Side-chain replacements in an antibody Fv against addiction module antidote protein

The target is addiction module antidote protein, with the sequence: MKNLNRASVSHDDALVRELRTDPAFAAEYLQAAMEDTEEPAVLLIALRHVSEAYGMADVAKAAGIKRESLYRALSPKGNPTLKTLTAVLKAVGLRLAVAPGSSGQQPACA

The starting heavy and light chains, each numbered sequentially as shown, are: VH: QVQLQESGPGLVKPSQTLSLTCSFSGFSLSNKANGVGWIRQPSGKGLEWLAYILARDIKLYNPSLKSRLTISKDTSKNQVSLKITSVTAADTAVYFCARLRLFYFDYWGQGTLVTVSS VL: DIQMTQSTSSLSASVGDRVTITCRASQRIDNHLAWYQQKPGKAVKLLIYYASVLKSGVPSRFSGSGSGTDYTLTISSLQQEDFATYFCQQHRYAPFTFGQGTKLEIK

Predicted starting complex, target first:
Amino acid sequence: MKNLNRASVSHDDALVRELRTDPAFAAEYLQAAMEDTEEPAVLLIALRHVSEAYGMADVAKAAGIKRESLYRALSPKGNPTLKTLTAVLKAVGLRLAVAPGSSGQQPACA
Amino acid sequence: QVQLQESGPGLVKPSQTLSLTCSFSGFSLSNKANGVGWIRQPSGKGLEWLAYILARDIKLYNPSLKSRLTISKDTSKNQVSLKITSVTAADTAVYFCARLRLFYFDYWGQGTLVTVSS
Amino acid sequence: DIQMTQSTSSLSASVGDRVTITCRASQRIDNHLAWYQQKPGKAVKLLIYYASVLKSGVPSRFSGSGSGTDYTLTISSLQQEDFATYFCQQHRYAPFTFGQGTKLEIK
Repeated sequence: MKNLNRASVSHDDALVRELRTDPAFAAEYLQAAMEDTEEPAVLLIALRHVSEAYGMADVAKAAGIKRESLYRALSPKGNPTLKTLTAVLKAVGLRLAVAPGSSGQQPACA
Repeated sequence: QVQLQESGPGLVKPSQTLSLTCSFSGFSLSNKANGVGWIRQPSGKGLEWLAYILARDIKLYNPSLKSRLTISKDTSKNQVSLKITSVTAADTAVYFCARLRLFYFDYWGQGTLVTVSS
Repeated sequence: DIQMTQSTSSLSASVGDRVTITCRASQRIDNHLAWYQQKPGKAVKLLIYYASVLKSGVPSRFSGSGSGTDYTLTISSLQQEDFATYFCQQHRYAPFTFGQGTKLEIK
């Protein structure tokens, strides 16, 4: 599955290595990708990178879905259910959270 | 609005160090989704990726040039710098900086020409 | 390193034409391919990332397709502002590499 000793690095070398070795960075990376609301595919691609760094087979097993379903859900045109997204995030040690938007416009509530 | 602009010396003599600065606005390297990369284009030729730097000071260099390249950032000034040591005529090119998202470059500067000539 | 080949260096076309530009990778890149537009005196513009995802704000006449090693950029009805040089870039493996470019010229 994971093999940092392979002769060639297969995917986004430096990023994947940091995502694998620093779970706090993985959370920060995904949070920042979620802020790109004009590009919804960015979150799915970012989560695919995190899942590949942890091992797609292991993430799929921990999320209780088939590996093929995980690949499909995390494609740029994927539209995973909230249940699937939450299961994948939990499998990589993360949970959904909300924060105020970064724009100058905020909801009119306290 | 995301904007980037390169600045550099214009003319550099062989064996010297080329120093470039990318100044940007409309985003910050405090946001973990953002990085800045450098790409160059010799006259009439293709694009060559040189390096990138991410918000957490994670850096990657083109292996063919790694021994000569240094990338750094100043997050408070919204600047990224690139140095290339021991330049030759082969380093003559237009140098671009660009914002990096998921390893593609979504906003580019207009480029600055650097000529290496004795 | 992954070589990116755009076999056509120059194309001539007229406004209204359908134009297809191809890009080939020397090995599989799993749809990690971006397309860029370059015009003299202007900043390079991202059109397409991850082979087929249209960047927000890019006109819908642009589309990307392909898989494995073979990728295409299509302009369905060419406009005057589309005359430019187009580059592909693979973004799966370091070093990130670009095609040589395809210049699209007015006929």

All structures and effects on binding described here are computed predictions, not laboratory measurements.

The first variant changes light tyrosine 49 to tryptophan. This framework tyrosine hydrogen-bonds to target Glu39 and rests against Glu39 and Ile45. Introducing tryptophan is predicted to lower binding, so the starting design remains the running best. The new complex cannot be modelled reliably, which leaves its contacts unknown, though the missing hydroxyl or the larger ring may be responsible.

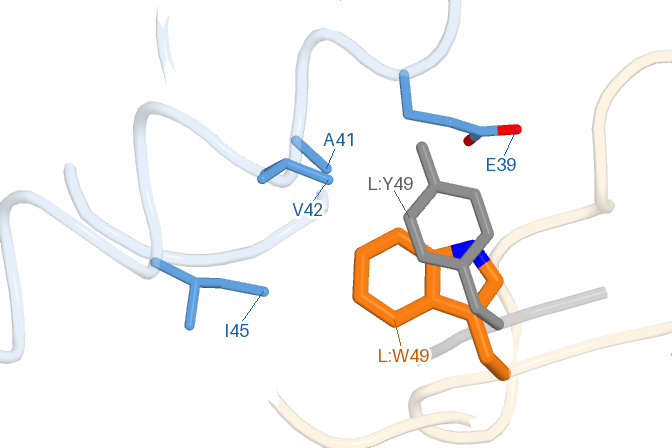
Light tyrosine 49 to tryptophan, with the old side chain gray, the new one orange, and target Glu39, Ala41, Val42 and Ile45 blue. These views use one predicted model apiece and draw its polar contacts as dashes; the text counts only contacts that most of the models share.

The next variant changes light histidine 32 to asparagine in CDR-L1 and light histidine 91 to tyrosine in CDR-L3. The histidines only graze target His49 and Asp12, respectively. Predicted affinity is about level, and neither replacement is kept. Light Asn32 still grazes target His49, light Tyr91 finds no lasting partner, and heavy Lys32 gains a salt bridge to target Glu28. Such marginal contacts probably leave little to lose.

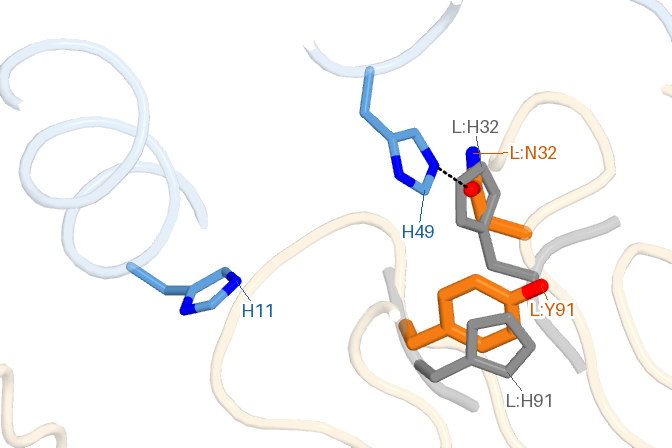
Light histidine 32 to asparagine and histidine 91 to tyrosine, with target His11 and His49.

Heavy leucine 102 to phenylalanine comes next, together with light alanine 94 to serine. The leucine, in CDR-H3, lies against target Tyr29 and Val42, while the alanine, in CDR-L3, makes no consistent contact. With these replacements, the binder is predicted to grip the target better, and the variant becomes the running best. Heavy Phe102 additionally reaches target Ala33, and light Ser94 hydrogen-bonds through its backbone to target His11 and the backbone of Val9. Heavy Phe103 also meets target His11, although heavy Arg56 loses its salt bridge to target Glu28. Fuller nonpolar packing, the new hydrogen bonds or both could explain the gain.

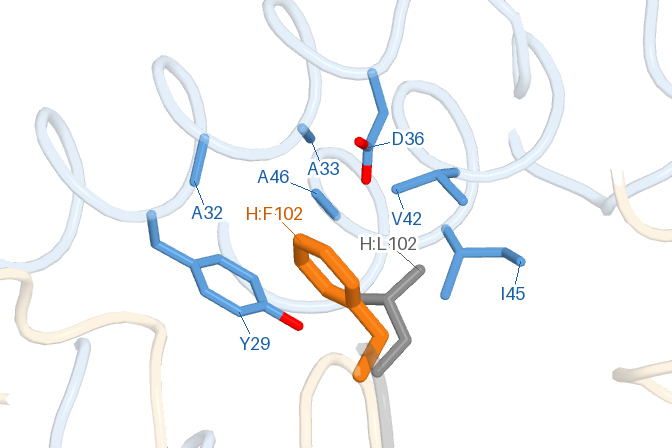
Heavy leucine 102 to phenylalanine, with target Tyr29, Ala33, Val42 and their neighbors.

The following variant returns heavy phenylalanine 102 to leucine and changes light phenylalanine 96 to leucine. The heavy ring contacts target Tyr29, Ala33 and Val42, and the light ring, in CDR-L3, contacts target His11. Once both leucines are in place, the binder is expected to bind more loosely, so the running best stands. Heavy Leu102 loses target Ala33 but gains a backbone hydrogen bond to His11, which light Leu96 scarcely reaches. Light Arg92 shifts its backbone hydrogen bond from target His11 to Ser10, light Tyr93 leaves target Ser10, and light Ser94 loses its bond to target His11. This suggests that light Phe96 steadies its loop, but the paired replacements prevent a firm assignment.

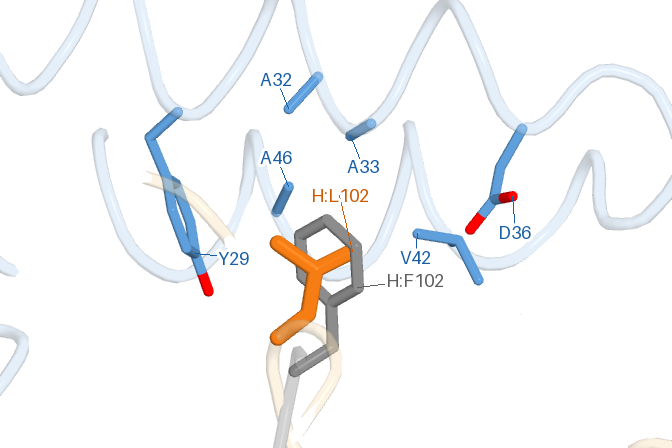
Heavy phenylalanine 102 to leucine, with target Tyr29, Ala33, Val42 and their neighbors.

Another variant combines heavy asparagine 31 to valine with heavy phenylalanine 103 to threonine. The asparagine, in CDR-H1, brushes target Ala32, and the phenylalanine, in CDR-H3, sits against target His11 and Leu15. Introducing the pair leaves predicted binding much as it was, and it is set aside. Heavy Val31 has no stable contact, and heavy Thr103 keeps target His11 but loses Leu15. Light Ser56 now leans on target Glu39. The Leu15 contact appears either dispensable or compensated.

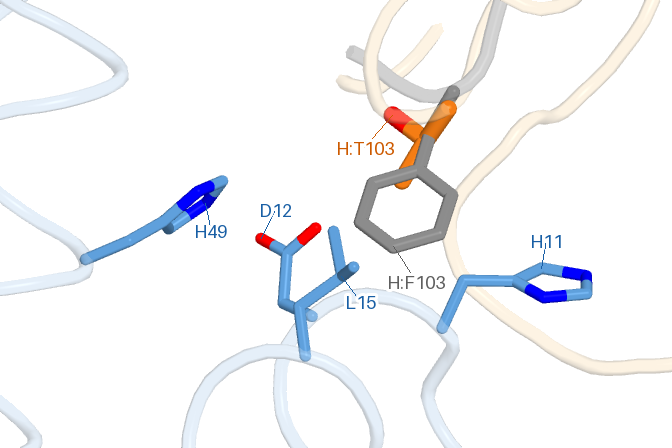
Heavy phenylalanine 103 to threonine, with target His11, Asp12, Leu15 and His49.

Heavy alanine 33 to leucine is then tried alone. The alanine, in CDR-H1, touches target Tyr29. Predicted affinity goes up, making this the running best. Heavy Leu33 spans target Tyr29, Ala32 and Ala33, and heavy Phe102 now reaches target Ile45 and His49. The longer side chain probably buries more of this nonpolar helix face. That seems to outweigh the loss of a hydrogen bond from heavy Arg101 to the target Ala32 backbone, and of contacts from light Tyr49 and Ser56 to target Val42 and Glu38, respectively.

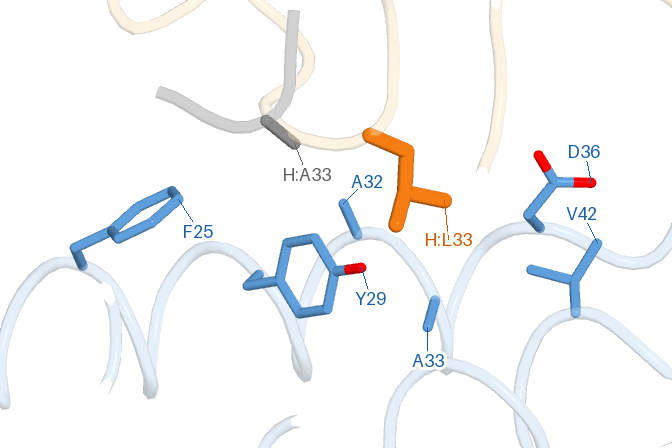
Heavy alanine 33 to leucine, with target Phe25, Tyr29, Ala32, Ala33, Asp36 and Val42.

In CDR-L2, light serine 56 to isoleucine replaces a residue that hydrogen-bonds to the backbone of target Glu38 and, through its own backbone, to target Glu39. With isoleucine, the modelled grip is about the same, and serine stays. Light Ile56 lies against target Glu39 without either hydrogen bond, apparently an even trade of polar contacts for packing.

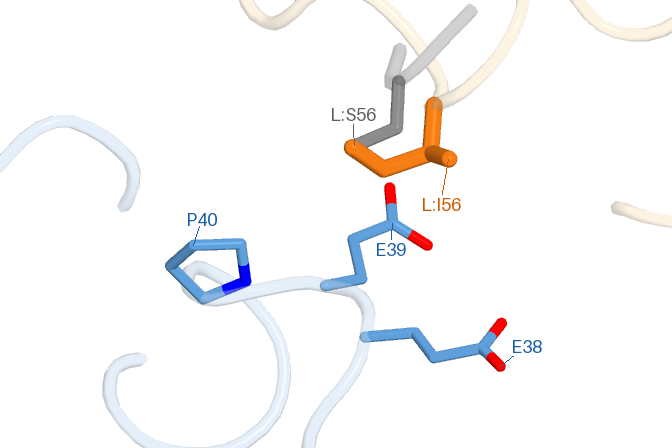
Light serine 56 to isoleucine, with target Glu38, Glu39 and Pro40.

Heavy phenylalanine 102 to leucine is now paired with light histidine 91 to phenylalanine. At this stage heavy Phe102 contacts target Tyr29, Val42, Ile45, Ala46 and His49, while light His91 just reaches target His11. Once both replacements are made, the binder is predicted to bind more tightly, and both enter the running best. Heavy Leu102 touches only target Val42 and Ile45, and light Phe91 remains at the fringe of target His11, so the contacts do not explain the gain. Leucine may fit better now that heavy Leu33 occupies the same patch, or light Phe91 may improve packing within the antibody.

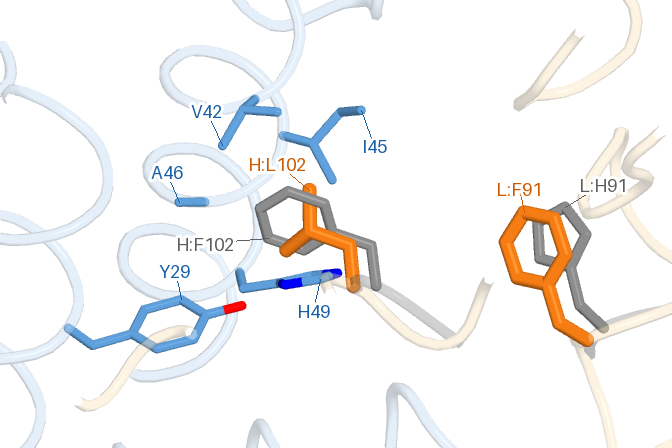
Heavy phenylalanine 102 to leucine and light histidine 91 to phenylalanine, with target Tyr29, Val42, Ile45, Ala46 and His49.

The next variant changes light leucine 54 to glutamine and light serine 94 to lysine. The leucine, in CDR-L2, skims target Glu39, and the serine's backbone bonds to target Val9 and His11. Introducing both is expected to leave binding essentially intact, and neither is carried forward. Light Gln54 remains peripheral. Light Lys94 keeps the backbone bond to target Val9 and lies along Val9 and His11, perhaps offsetting the lost hydrogen bond to His11.

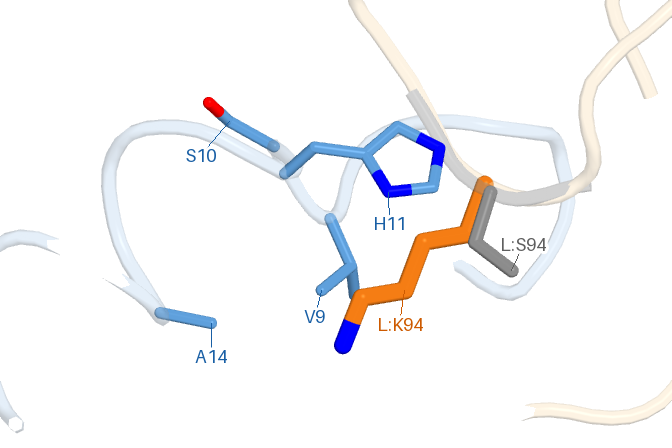
Light serine 94 to lysine, with target Val9, Ser10, His11 and Ala14.

Heavy arginine 56 to asparagine is tested with heavy leucine 102 to valine. The arginine, in CDR-H2, forms salt bridges with target Glu18 and Asp22 and rests on Phe25, while the leucine meets target Val42 and Ile45. Computed affinity is roughly flat, and the running best is unchanged. Heavy Asn56 retains only target Phe25, heavy Val102 contacts target Ile45 and His49, and heavy Leu33 picks up target Val42. The salt bridges may contribute little overall, since pairing charges also costs them favorable interactions with water.

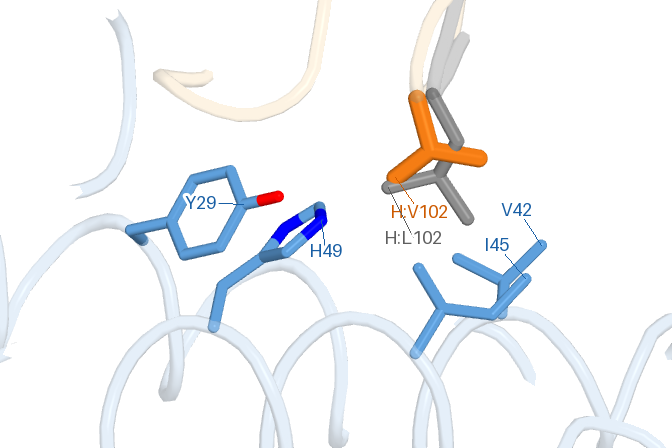
Heavy leucine 102 to valine, with target Tyr29, Val42, Ile45 and His49.

Light serine 52 to isoleucine and light serine 56 to glycine both alter CDR-L2. The serines use their backbones to hydrogen-bond to target Lys77 and Glu39, respectively. With this pair, the binder is predicted to hold the target about as well, so the serines remain. Light Ile52 exchanges its bond for packing against target Lys77. Light Gly56 preserves the bond to target Glu39, presumably because that bond needs no side chain.

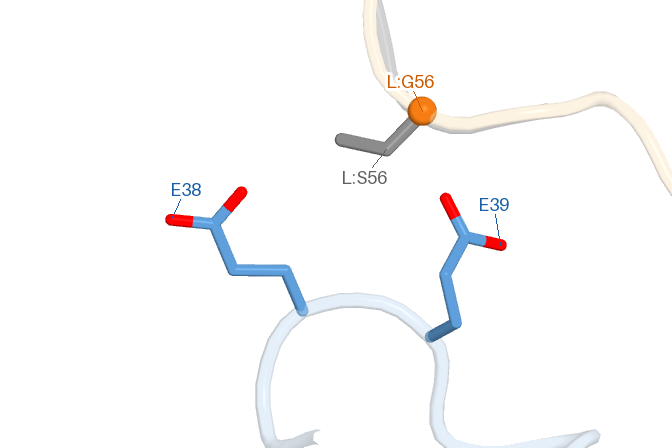
Light serine 56 to glycine, with target Glu38 and Glu39.

Heavy isoleucine 58 to valine shortens a CDR-H2 side chain that lies against target Glu18. Once valine is in place, the binder is expected to bind much as before, and isoleucine is retained. Heavy Val58 hardly reaches target Glu18 and heavy Arg56 parts from target Asp22, while heavy Lys32 gains a salt bridge to target Glu28. These changes seem to be minor or to cancel.

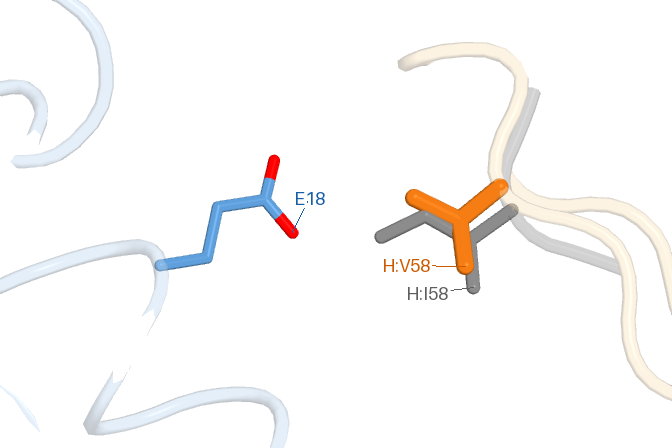
Heavy isoleucine 58 to valine, with target Glu18.

Heavy leucine 33 to arginine replaces the side chain covering target Tyr29, Ala32 and Ala33. Introducing arginine is predicted to weaken binding, so leucine stays. Heavy Arg33 keeps those contacts and even adds a salt bridge to target Asp36. Elsewhere, heavy Lys32 pairs with target Glu28, light Val53 meets target Ala41, and heavy Arg56 shifts its packing from target Asp22 to Glu18, which heavy Ile58 releases. A plausible cost is the partial burial of a charge on a nonpolar surface, which the added salt bridges do not repay.

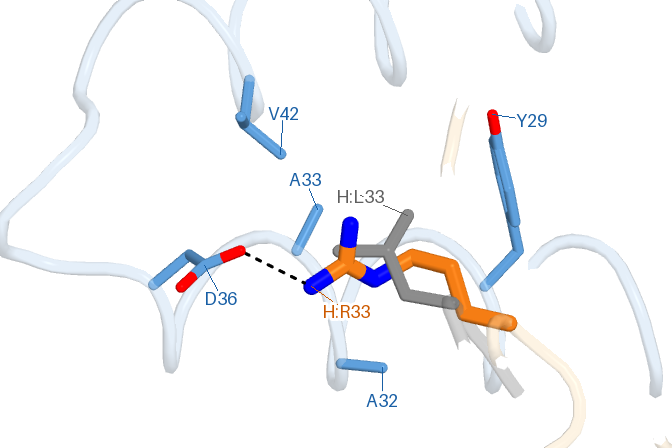
Heavy leucine 33 to arginine, with target Tyr29, Ala32, Ala33, Asp36 and Val42.

Heavy tyrosine 52 to phenylalanine alters a CDR-H2 residue that both rests against target His11 and hydrogen-bonds to it. Predicted affinity goes down, and tyrosine is kept. Heavy Phe52 maintains the packing but cannot form the bond. Light Ser94 also loses its backbone bond to target Val9, and heavy Arg56 moves its packing from target Asp22 to Glu18. Since only a hydroxyl is removed, its hydrogen bond probably matters and may help position this stretch of the target against CDR-L3.

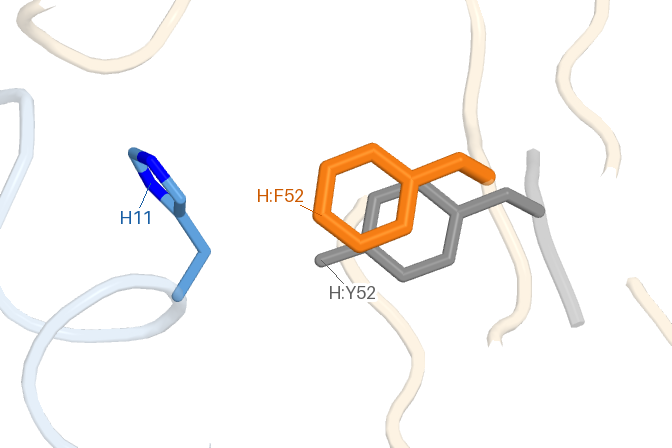
Heavy tyrosine 52 to phenylalanine, with target His11.

Heavy isoleucine 58 to histidine revisits the residue resting on target Glu18. With histidine, the computed grip is little changed, and the running best stands. Heavy His58 makes only glancing contact with target Glu18, and heavy Arg56 loses its packing against target Asp22. Heavy Lys32 gains a salt bridge to target Glu28, and light Ser94 a backbone hydrogen bond to target Ser8. As with valine, close packing here appears unnecessary.

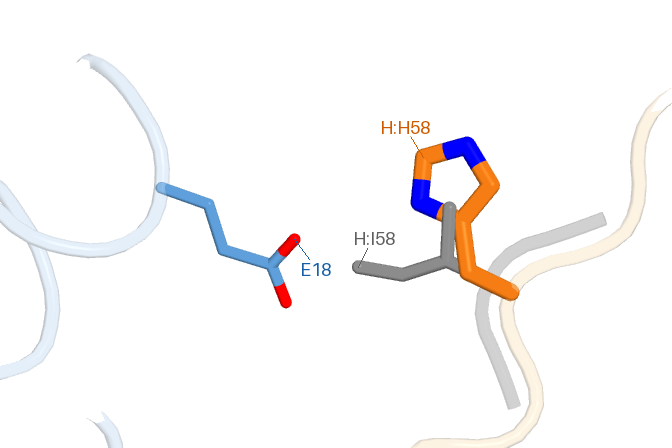
Heavy isoleucine 58 to histidine, with target Glu18.

Light histidine 32 to glutamine replaces a residue that, in the running best, hydrogen-bonds to target Asp12. Once the replacement is made, the binder is predicted to bind about as before, and histidine stays. Light Gln32 only brushes target Asp12, while light Tyr50 gains a hydrogen bond to target Arg48. One polar contact may be standing in for the other.

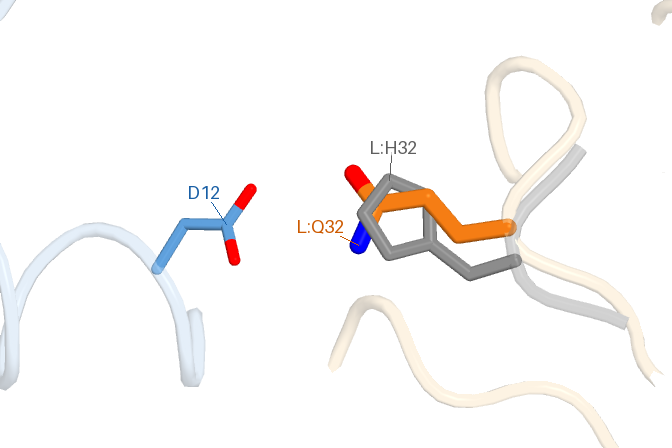
Light histidine 32 to glutamine, with target Asp12.

Heavy leucine 33 to isoleucine is combined with heavy tyrosine 107 to phenylalanine. The leucine covers target Tyr29, Ala32 and Ala33, while the tyrosine, in CDR-H3, has no regular partner on the target. Predicted affinity holds about steady, and neither replacement is kept. Heavy Ile33 covers the same patch and heavy Phe107 stays uninvolved, suggesting that size and nonpolar character matter more than branching at heavy position 33.

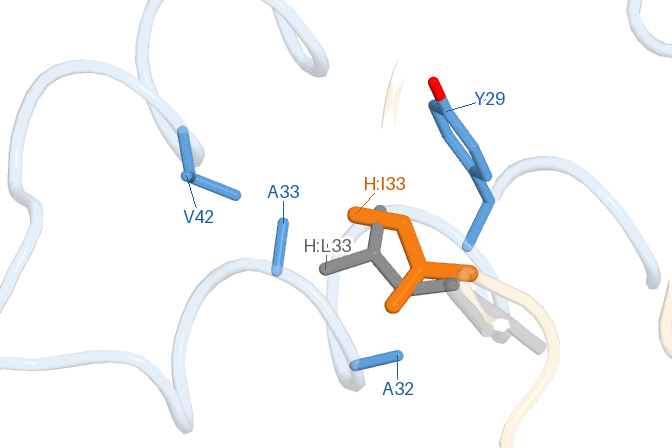
Heavy leucine 33 to isoleucine, with target Tyr29, Ala32, Ala33 and Val42.

The best design overall carries heavy alanine 33 to leucine, light histidine 91 to phenylalanine and light alanine 94 to serine, with heavy position 102 back at its original leucine. It is predicted to bind far better than the start, and its interface is modelled with confidence.

Its sequences are: VH: QVQLQESGPGLVKPSQTLSLTCSFSGFSLSNKLNGVGWIRQPSGKGLEWLAYILARDIKLYNPSLKSRLTISKDTSKNQVSLKITSVTAADTAVYFCARLRLFYFDYWGQGTLVTVSS VL: DIQMTQSTSSLSASVGDRVTITCRASQRIDNHLAWYQQKPGKAVKLLIYYASVLKSGVPSRFSGSGSGTDYTLTISSLQQEDFATYFCQQFRYSPFTFGQGTKLEIK

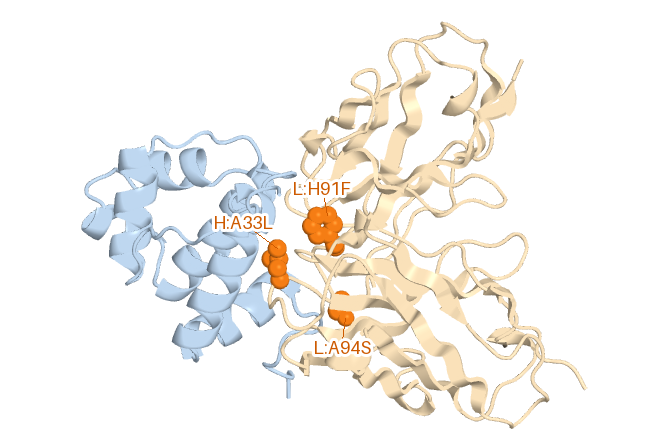
The whole final complex, with the target pale blue, the binder pale orange and the side chains that differ from the start as orange spheres.

Against this target, the predictions favor nonpolar cover for the helical surface. Heavy position 33 does best with leucine or isoleucine over target Tyr29, Ala32 and Ala33. Heavy position 102 supplies a hydrophobic partner for the region around target Val42 and Ile45, although its ideal size is unresolved because it never changes alone.

The predictions also favor enclosing target His11, with a hydrogen-bonding tyrosine at heavy 52, probably an aromatic ring at light 96, and backbone bonds from light Arg92 and Ser94 to target His11 and Val9. Light Phe91 and Ser94 belong to improved variants, but neither can be credited separately. At the target's acidic residues, the best design keeps light Tyr49 and Lys55 beside Glu39 and heavy Arg101 beside Asp36, though these two basic residues are never varied. Heavy 58 and light 32 and 56 tolerate the alternatives tried.

The predictions argue against alanine or arginine at heavy 33, removal of the hydroxyl at heavy 52, and tryptophan at light 49. They give little reason to pursue extra salt bridges, and more reason to fill the nonpolar patch while preserving the hydrogen bonds around target His11.